# Substitutions in a nanobody designed against a Disks large PDZ domain

The target is a PDZ domain of Disks large homolog 1 from Caenorhabditis elegans.

Target sequence: NIVLEKGHTGLGFSITGGMDQPTEDGDTSIYVTNIIEGGAALADGRMRKNDIITAVNNTNCENVKHEVAVNALKSSGNVVSLSLKRRK

Starting nanobody, numbered sequentially along the chain: EVQLVESGGGTVQPGGSLRLSCEVSGTTDPIKEMGWDRQAPGKQRELVATITDGGITDYADSVKGRFAISRDKDKNTVYLEMNNLKPEDTAVYYCDVVLYNPRRGETMISWGQGTQVTVSS

Computed backbone of the complex, before any changes:
């Protein structure tokens, strides 16, 4: 897990994926796509592109629609606990 | 680069009114939703009001009937009219935007730097 604080510009990353937007390989995971300069995620330094978000606080993000992950991030409060998984 | 510029904050007495504005620039992605969050001293950040690209609004229970969110259809600007303000409304108010790139299926959520609202006698 990593814990990020929403700064002035938010968490500083973009997401893609979900059950309704599977990858070419049929993967339904929620992926990190951009890590933005000046954002909380880059400042923390642990998140990487293509990390899989498996949970946001208490909300499971495995095999969910894209909007479920978006809503979890929107409603996450100022301090956000992210569970990440990294494939090799 | 996405920029959100809030304005309209300030200090008012209980029962007073303020109108907040937020203009979004620096993006060509469709704006799916805009809204306002707030953070009071010693409290967690909370969602105050949202408005979708289709005009559907939603409000926190604590502000229903007192606050009204709206947007300017010709501009990327969202407003929050705050009426009958109470000391518990004192907080930093943040504009937020949900951007969606349909070609890449990517979502980014961004927040502004905030504007202070203080309600005190």
């Amino acid at each position: 897990n990593i814990v990020l604080e929403k700064g002035h510009t938010g968490l500083g990353f973009s997401i893609t994926g979900g059950m309704d937007q599977p990858t070419e390989d049929g993967d339904t995971s929620i992926y990190v796509t951009n890590i933005i300069e000046g954002g909380a995620a880059l400042a923390d330094g642990r998140m990487r592109k293509n990390d899989i978000i498996t949970a946001v606080n208490n909300t499971n993000c495995e095999n969910v629609k894209h909007e479920v992950a978006v809503n979890a991030l929107k409603s996450s409060g100022n301090v956000v606990s992210l569970s990440l998984k990294r494939r090799k | 680069e996405v920029q959100l510029v809030e304005s309209g904050g300030g200090t008012v007495q209980p029962g007073g009114s303020l109108r907040l504005s937020c203009e979004v620039s620096g993006t060509t992605d469709p704006i799916k939703e805009m809204g306002w969050d707030r953070q009071a001293p010693g409290k967690q950040r909370e969602l105050v009001a949202t408005i979708t690209d289709g005009g559907i609004t939603d409000y926190a229970d604590s502000v229903k009937g007192r606050f009204a969110i709206s947007r300017d259809k010709d501009k990327n600007t969202v407003y929050l009219e705050m009426n009958n303000l109470k000391p518990e409304d004192t907080a930093v108010y943040y504009c937020d935007v949900v951007l969606y790139n349909p070609r890449r299926g990517e979502t980014m959520i961004s927040w502004g730097q905030g504007t202070q609202v203080t309600v005190s006698s």

All structures and effects here are computed rather than measured, with each effect resting on how a predictive model rates the interface.

## 1. T107Y

What does T107Y, in the binder's CDR3, do to the starting design?

Prediction: Affinity is expected to fall sharply. Thr107 makes a backbone-to-backbone hydrogen bond with target strand residue Ile15, hydrogen-bonds to helix residue His66, and packs against His66 and Val70. The mutant cannot be placed reliably on the target, so any clash from the larger ring is conjecture. The starting design remains the baseline.

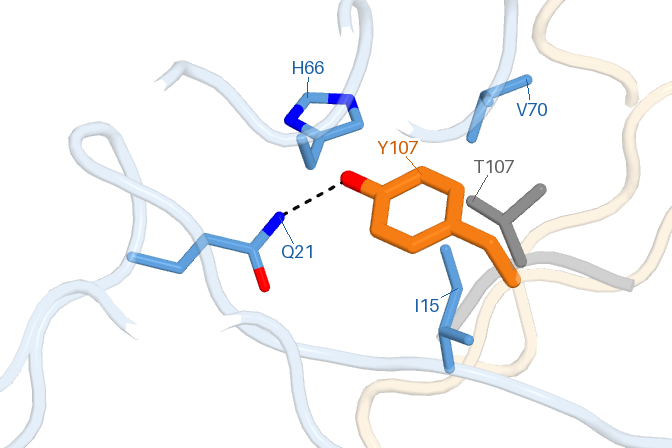
T107Y beside target Ile15, Gln21, His66 and Val70, with the old side chain gray, the new one orange and target residues blue. In every panel, a dashed line is a polar contact in that particular model; some don't hold up in repeat predictions, and the text doesn't count them.

## 2. E33N and T107V

How does the binder fare with E33N in CDR1 and T107V in CDR3?

Prediction: This mutant ranks far lower, and its binding position is uncertain. Asparagine lacks the charge behind Glu33's salt bridge to target Lys74, and valine lacks the hydroxyl that Thr107 offers target His66. Either loss could be responsible.

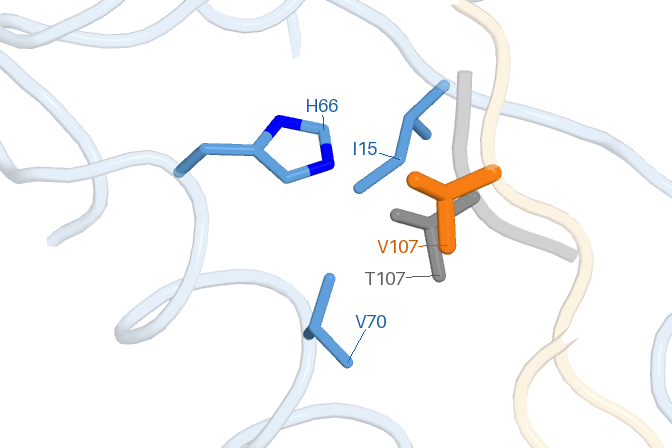
T107V with target Ile15, His66 and Val70.

## 3. K32R and M108R

What follows from two arginines, K32R in CDR1 and M108R in CDR3?

Prediction: Predicted binding is essentially unchanged, and the baseline stays. Lys32's salt bridge to target Glu67 disappears, while Arg108 rests against target Ile36 as methionine does. The bridge may be dispensable, and arginine's long hydrocarbon stem may stand in for methionine.

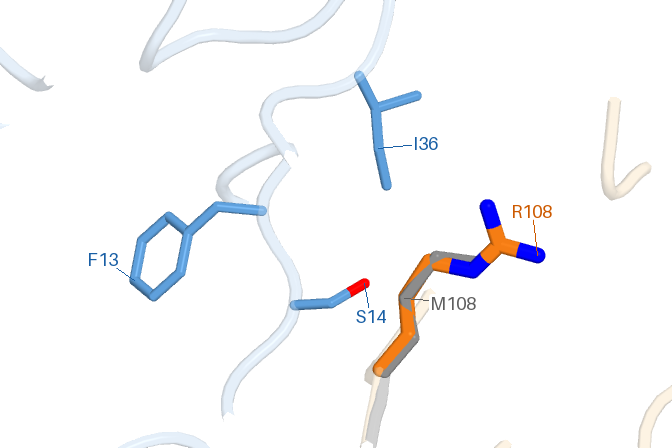
M108R with target Phe13, Ser14 and Ile36.

## 4. T107D

What happens when T107D puts a negative charge in CDR3?

Prediction: The mutant ranks about level and is not adopted. Asp107 keeps the hydrogen bonds to target Ile15 and His66 but leaves Val70. The binder also gains packing on target Asn71 and Lys74 while losing backbone hydrogen bonds to Thr16 and Gln21, changes that may cancel.

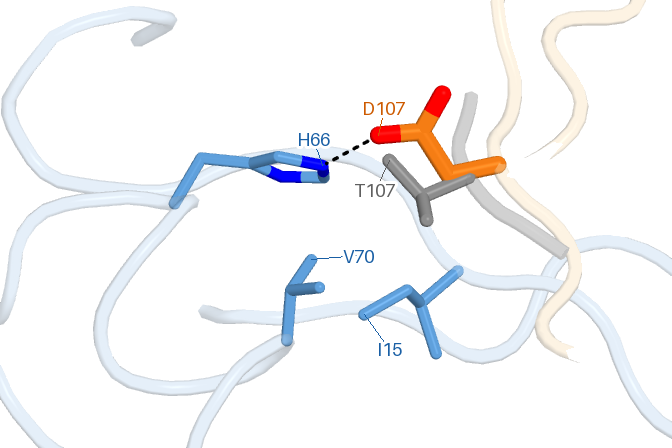
T107D with target Ile15, His66 and Val70.

## 5. G105A

How does CDR3 respond to the added methyl group of G105A?

Prediction: Predicted affinity holds steady, so glycine stays. Gly105's backbone hydrogen-bonds to target Thr16 and Gln21, whereas Ala105 keeps only the Thr16 bond. The other seems to contribute little.

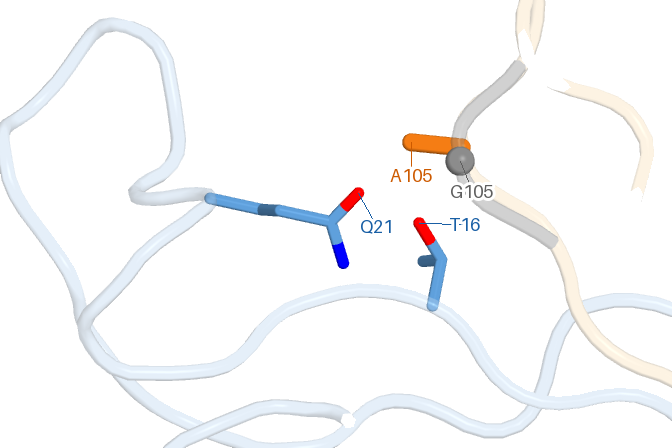
G105A with target Thr16 and Gln21.

## 6. E106D

What is the effect of shortening a CDR3 acid with E106D?

Prediction: Predicted affinity rises, and this mutant becomes the baseline. Glu106 only packs against target Thr33. Asp106 also hydrogen-bonds to it and touches Ser14, suggesting that the shorter side chain better positions its carboxylate against these strands. Binder Leu47 and Val98 gain contacts with the target helix, while Arg104 and Gly105 lose backbone hydrogen bonds to target Thr16 and Gln21, respectively.

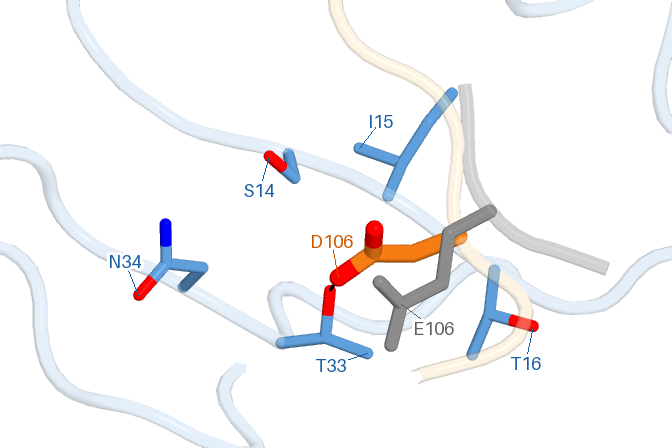
E106D with target Ser14, Ile15, Thr16, Thr33 and Asn34.

## 7. T57I

What does T57I in CDR2 do to the baseline, which now carries Asp106?

Prediction: The ranking barely moves, and the substitution is dropped. Neither side chain makes lasting contact with the target, which probably explains the indifference. Binder Leu47 gains a contact with target Asn71, without evident benefit.

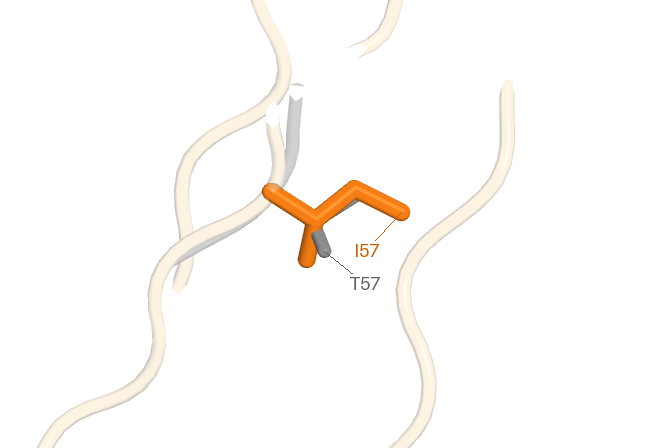
T57I, with no target residue near enough to draw.

## 8. T107Y

How does T107Y fare with Asp106 next door?

Prediction: Here it is predicted to boost binding, and it joins the baseline. Tyr107 keeps the backbone bond to target Ile15 and packs against His66 in place of threonine's hydrogen bond. Binder Asp96 now rests against target Lys74, Leu47 reaches target Asn71, and Val98 loosens from the helix.

Only E106D separates this mutant from the first one, so the effect of tyrosine depends on its neighbour. Asp106 may seat the loop in a way that accommodates the ring.

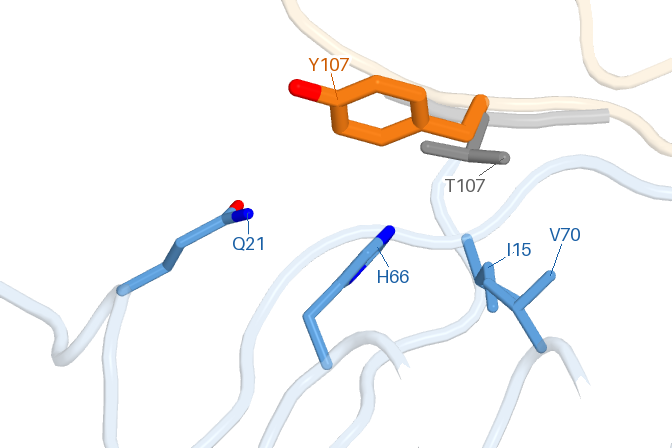
T107Y with target Ile15, Gln21, His66 and Val70.

## 9. D96N and Y107F

What comes of removing a charge and a hydroxyl from CDR3 with D96N and Y107F?

Prediction: Predicted binding is reduced, and the baseline stands. Asn96 still touches target Lys74 but cannot form Asp96's salt bridge. Phe107 retains tyrosine's contacts with target Ile15 and His66. The lost bridge is the likelier cause, though the substitutions are not tested separately.

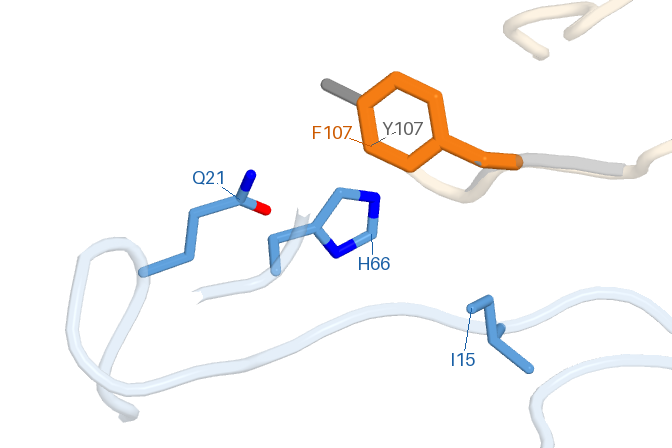
Y107F with target Ile15, Gln21 and His66.

## 10. E33D and R104K

What happens with two charge-preserving substitutions, E33D in CDR1 and R104K in CDR3?

Prediction: The pair ranks lower and is set aside. Asp33 only grazes target Lys74, where Glu33 forms a salt bridge. Lys104 hydrogen-bonds to target Asn34, against which Arg104 packs. Aspartate may be too short for the bridge, but a cost from lysine cannot be excluded.

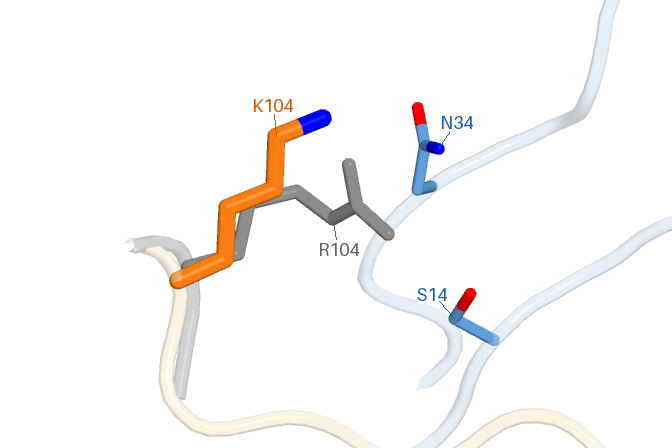
R104K with target Ser14 and Asn34.

## 11. Y107F and I109T

How does CDR3 respond to Y107F together with I109T?

Prediction: Expected affinity drops steeply, and no dependable model of the complex emerges. In the baseline, Ile109 lies against target helix residues Val70, Leu73 and Lys74, a largely nonpolar surface that smaller, polar threonine should suit poorly. Phe107 retains its contacts when paired with Asn96, which casts suspicion on I109T without isolating it.

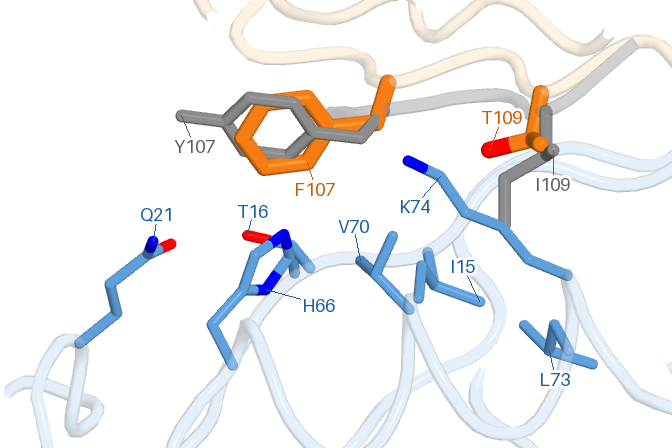
Y107F and I109T, laid onto the earlier design's pose, with target Ile15, Gln21, His66, Val70, Leu73 and Lys74.

## 12. P30I and V98E

What do P30I in CDR1 and V98E in CDR3 do together?

Prediction: Predicted binding is improved, and both enter the baseline. Val98 only brushes target Val70 and Lys74, whereas the longer Glu98 packs on Val70 and hydrogen-bonds to His66. Binder Tyr107 also gains packing and a hydrogen bond with target Gln21. Position 30 has no stable target contact either way, so glutamate is the more plausible contributor, although replacing proline could reshape CDR1.

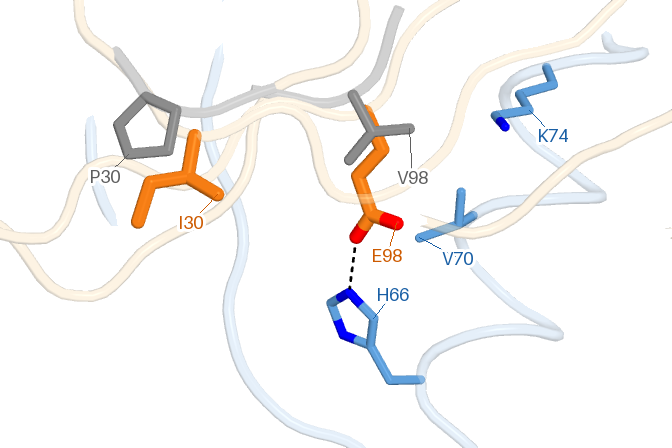
V98E and P30I with target His66, Val70 and Lys74.

## 13. G105S

What does the small polar side chain of G105S bring to CDR3?

Prediction: Predicted affinity stays about the same, and glycine is retained. Gly105 now makes only glancing contact with target Thr16. Ser105 forms a backbone hydrogen bond there, which apparently adds little.

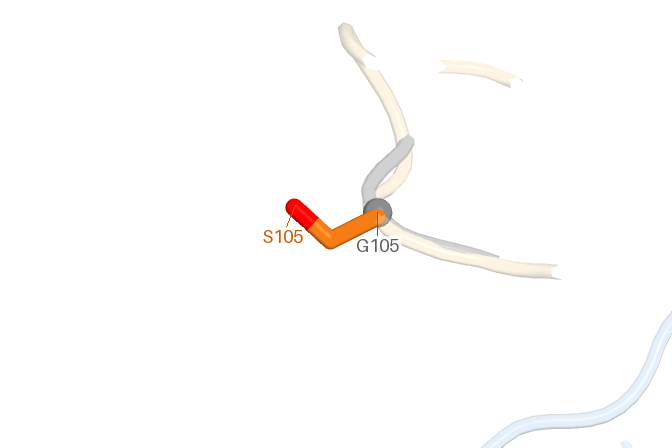
G105S, with no target residue near enough to draw.

## 14. Y107R

What follows when Y107R exchanges the ring for a positive charge?

Prediction: The substitution is predicted to diminish binding greatly and is discarded. Arg107 keeps the contacts with target Ile15 and His66 but loses both packing and hydrogen bonding with Gln21. Binder Trp111 also loses its hydrogen bond to the backbone of target Lys74. A flexible cation seems a poor replacement for the ring between Gln21 and His66.

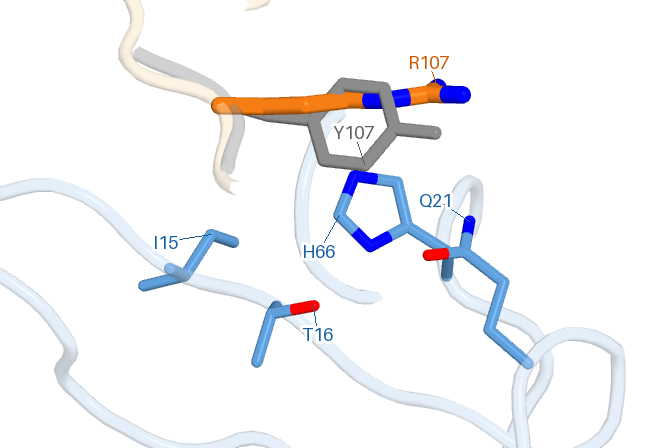
Y107R with target Ile15, Thr16, Gln21 and His66.

## 15. Y107T and M108Y

What if Y107T and M108Y move the tyrosine one place along CDR3?

Prediction: This mutant ranks far below the baseline. Thr107 hydrogen-bonds to target His66 but loses Gln21, and Tyr108 lies against target Ser14 instead of Ile36. Binder Glu98 leaves His66 for a salt bridge with target Lys74, while Asp96 loses its own. Either substitution could drive this rearrangement.

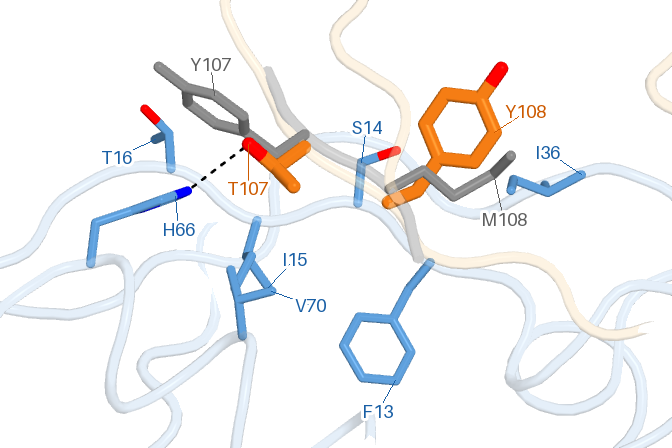
Y107T and M108Y with target Ser14, Ile15, Ile36, His66 and Val70.

## 16. G105Q

What does a longer polar side chain, G105Q, do in CDR3?

Prediction: Predicted binding is much the same, so the baseline stays. Like glycine, Gln105 scarcely meets target Thr16. Binder Tyr107 loses its hydrogen bond to target Gln21, suggesting that this bond alone is not decisive.

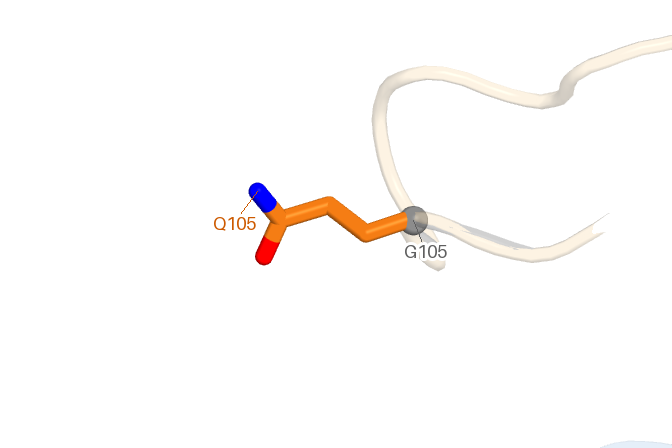
G105Q, with no target residue near enough to draw.

## 17. D96A and G105Y

How does the binder fare with D96A and G105Y in CDR3?

Prediction: Predicted affinity falls heavily, and neither is kept. Ala96 loses both the packing and the salt bridge with target Lys74, while Tyr105 makes a backbone hydrogen bond to target Thr16. The tolerance of position 105 so far points toward D96A, though tyrosine's bulk could contribute.

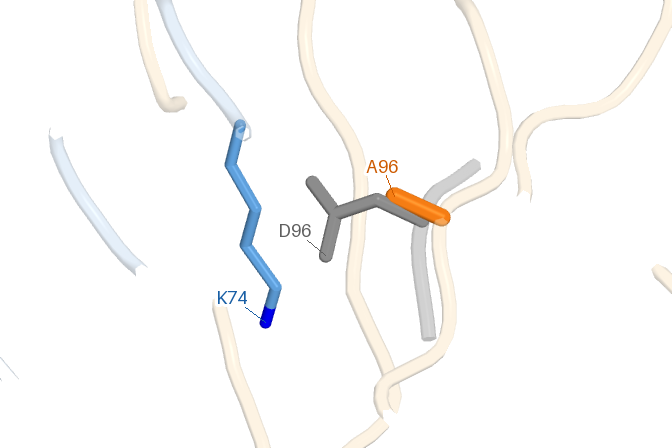
D96A with target Lys74.

## 18. D96G

What does D96G do on its own?

Prediction: The mutant ranks far lower, leaving the baseline in place. Gly96 has no lasting target contact, and binder Trp111 loses its hydrogen bond to the backbone of target Lys74. A new bond from binder Ser110 to the backbone of target Thr9 does not compensate. Glycine may also loosen the loop, but all three replacements of Asp96 lose the salt bridge and occur in lower-ranking mutants, which suggests that the charge matters.

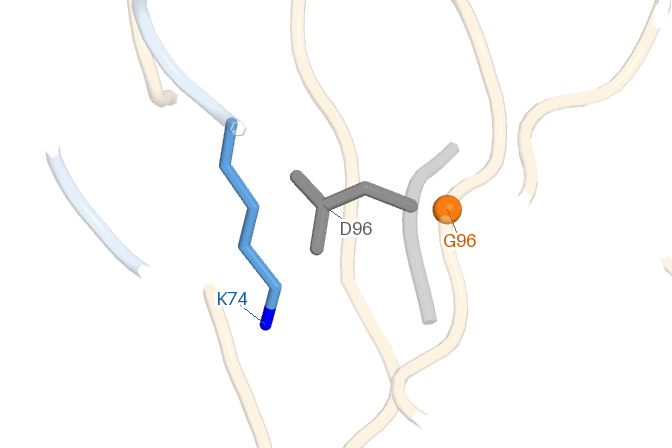
D96G with target Lys74.

## The best design and what the target favors

The best design is mutant 12, carrying P30I, V98E, E106D and T107Y. It ranks far higher than the start, and its predicted interface is moderately confident.

Final sequence: EVQLVESGGGTVQPGGSLRLSCEVSGTTDIIKEMGWDRQAPGKQRELVATITDGGITDYADSVKGRFAISRDKDKNTVYLEMNNLKPEDTAVYYCDVELYNPRRGDYMISWGQGTQVTVSS

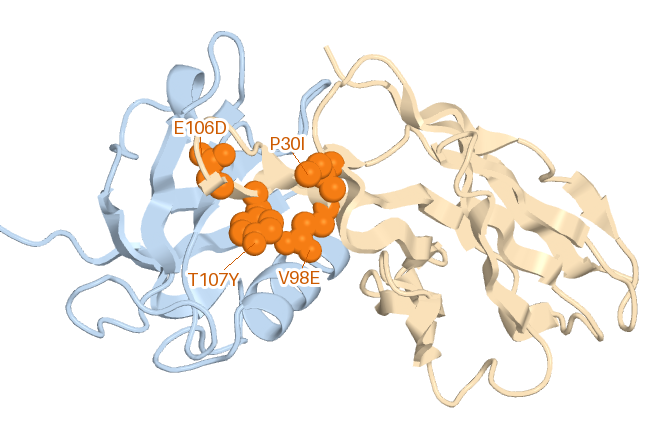
The final complex, with the target pale blue, the binder pale orange and side chains that differ from the start as orange spheres.

Along the target's strands, the predictions favor a CDR3 that pairs its backbone with Ile15 and places a short acid, Asp106, against Ser14 and Thr33. With that aspartate present, they favor tyrosine at binder position 107, between target Gln21 and His66.

Along the helix, they favor acids at binder positions 33 and 96 for target Lys74, and probably glutamate at 98 for target His66. Nonpolar Ile109 and Trp111 cover the surface around target Leu73 and Lys74, though neither is tested alone. Binder positions 57 and 105 look tolerant but offer no predicted gain.

The predictions argue against stripping the side chain from Asp96, placing arginine at 107, or placing tyrosine there beside Glu106. On the weaker evidence of paired substitutions, they also disfavor shortening or neutralizing Glu33, making position 109 small and polar, and moving the tyrosine from 107 to 108.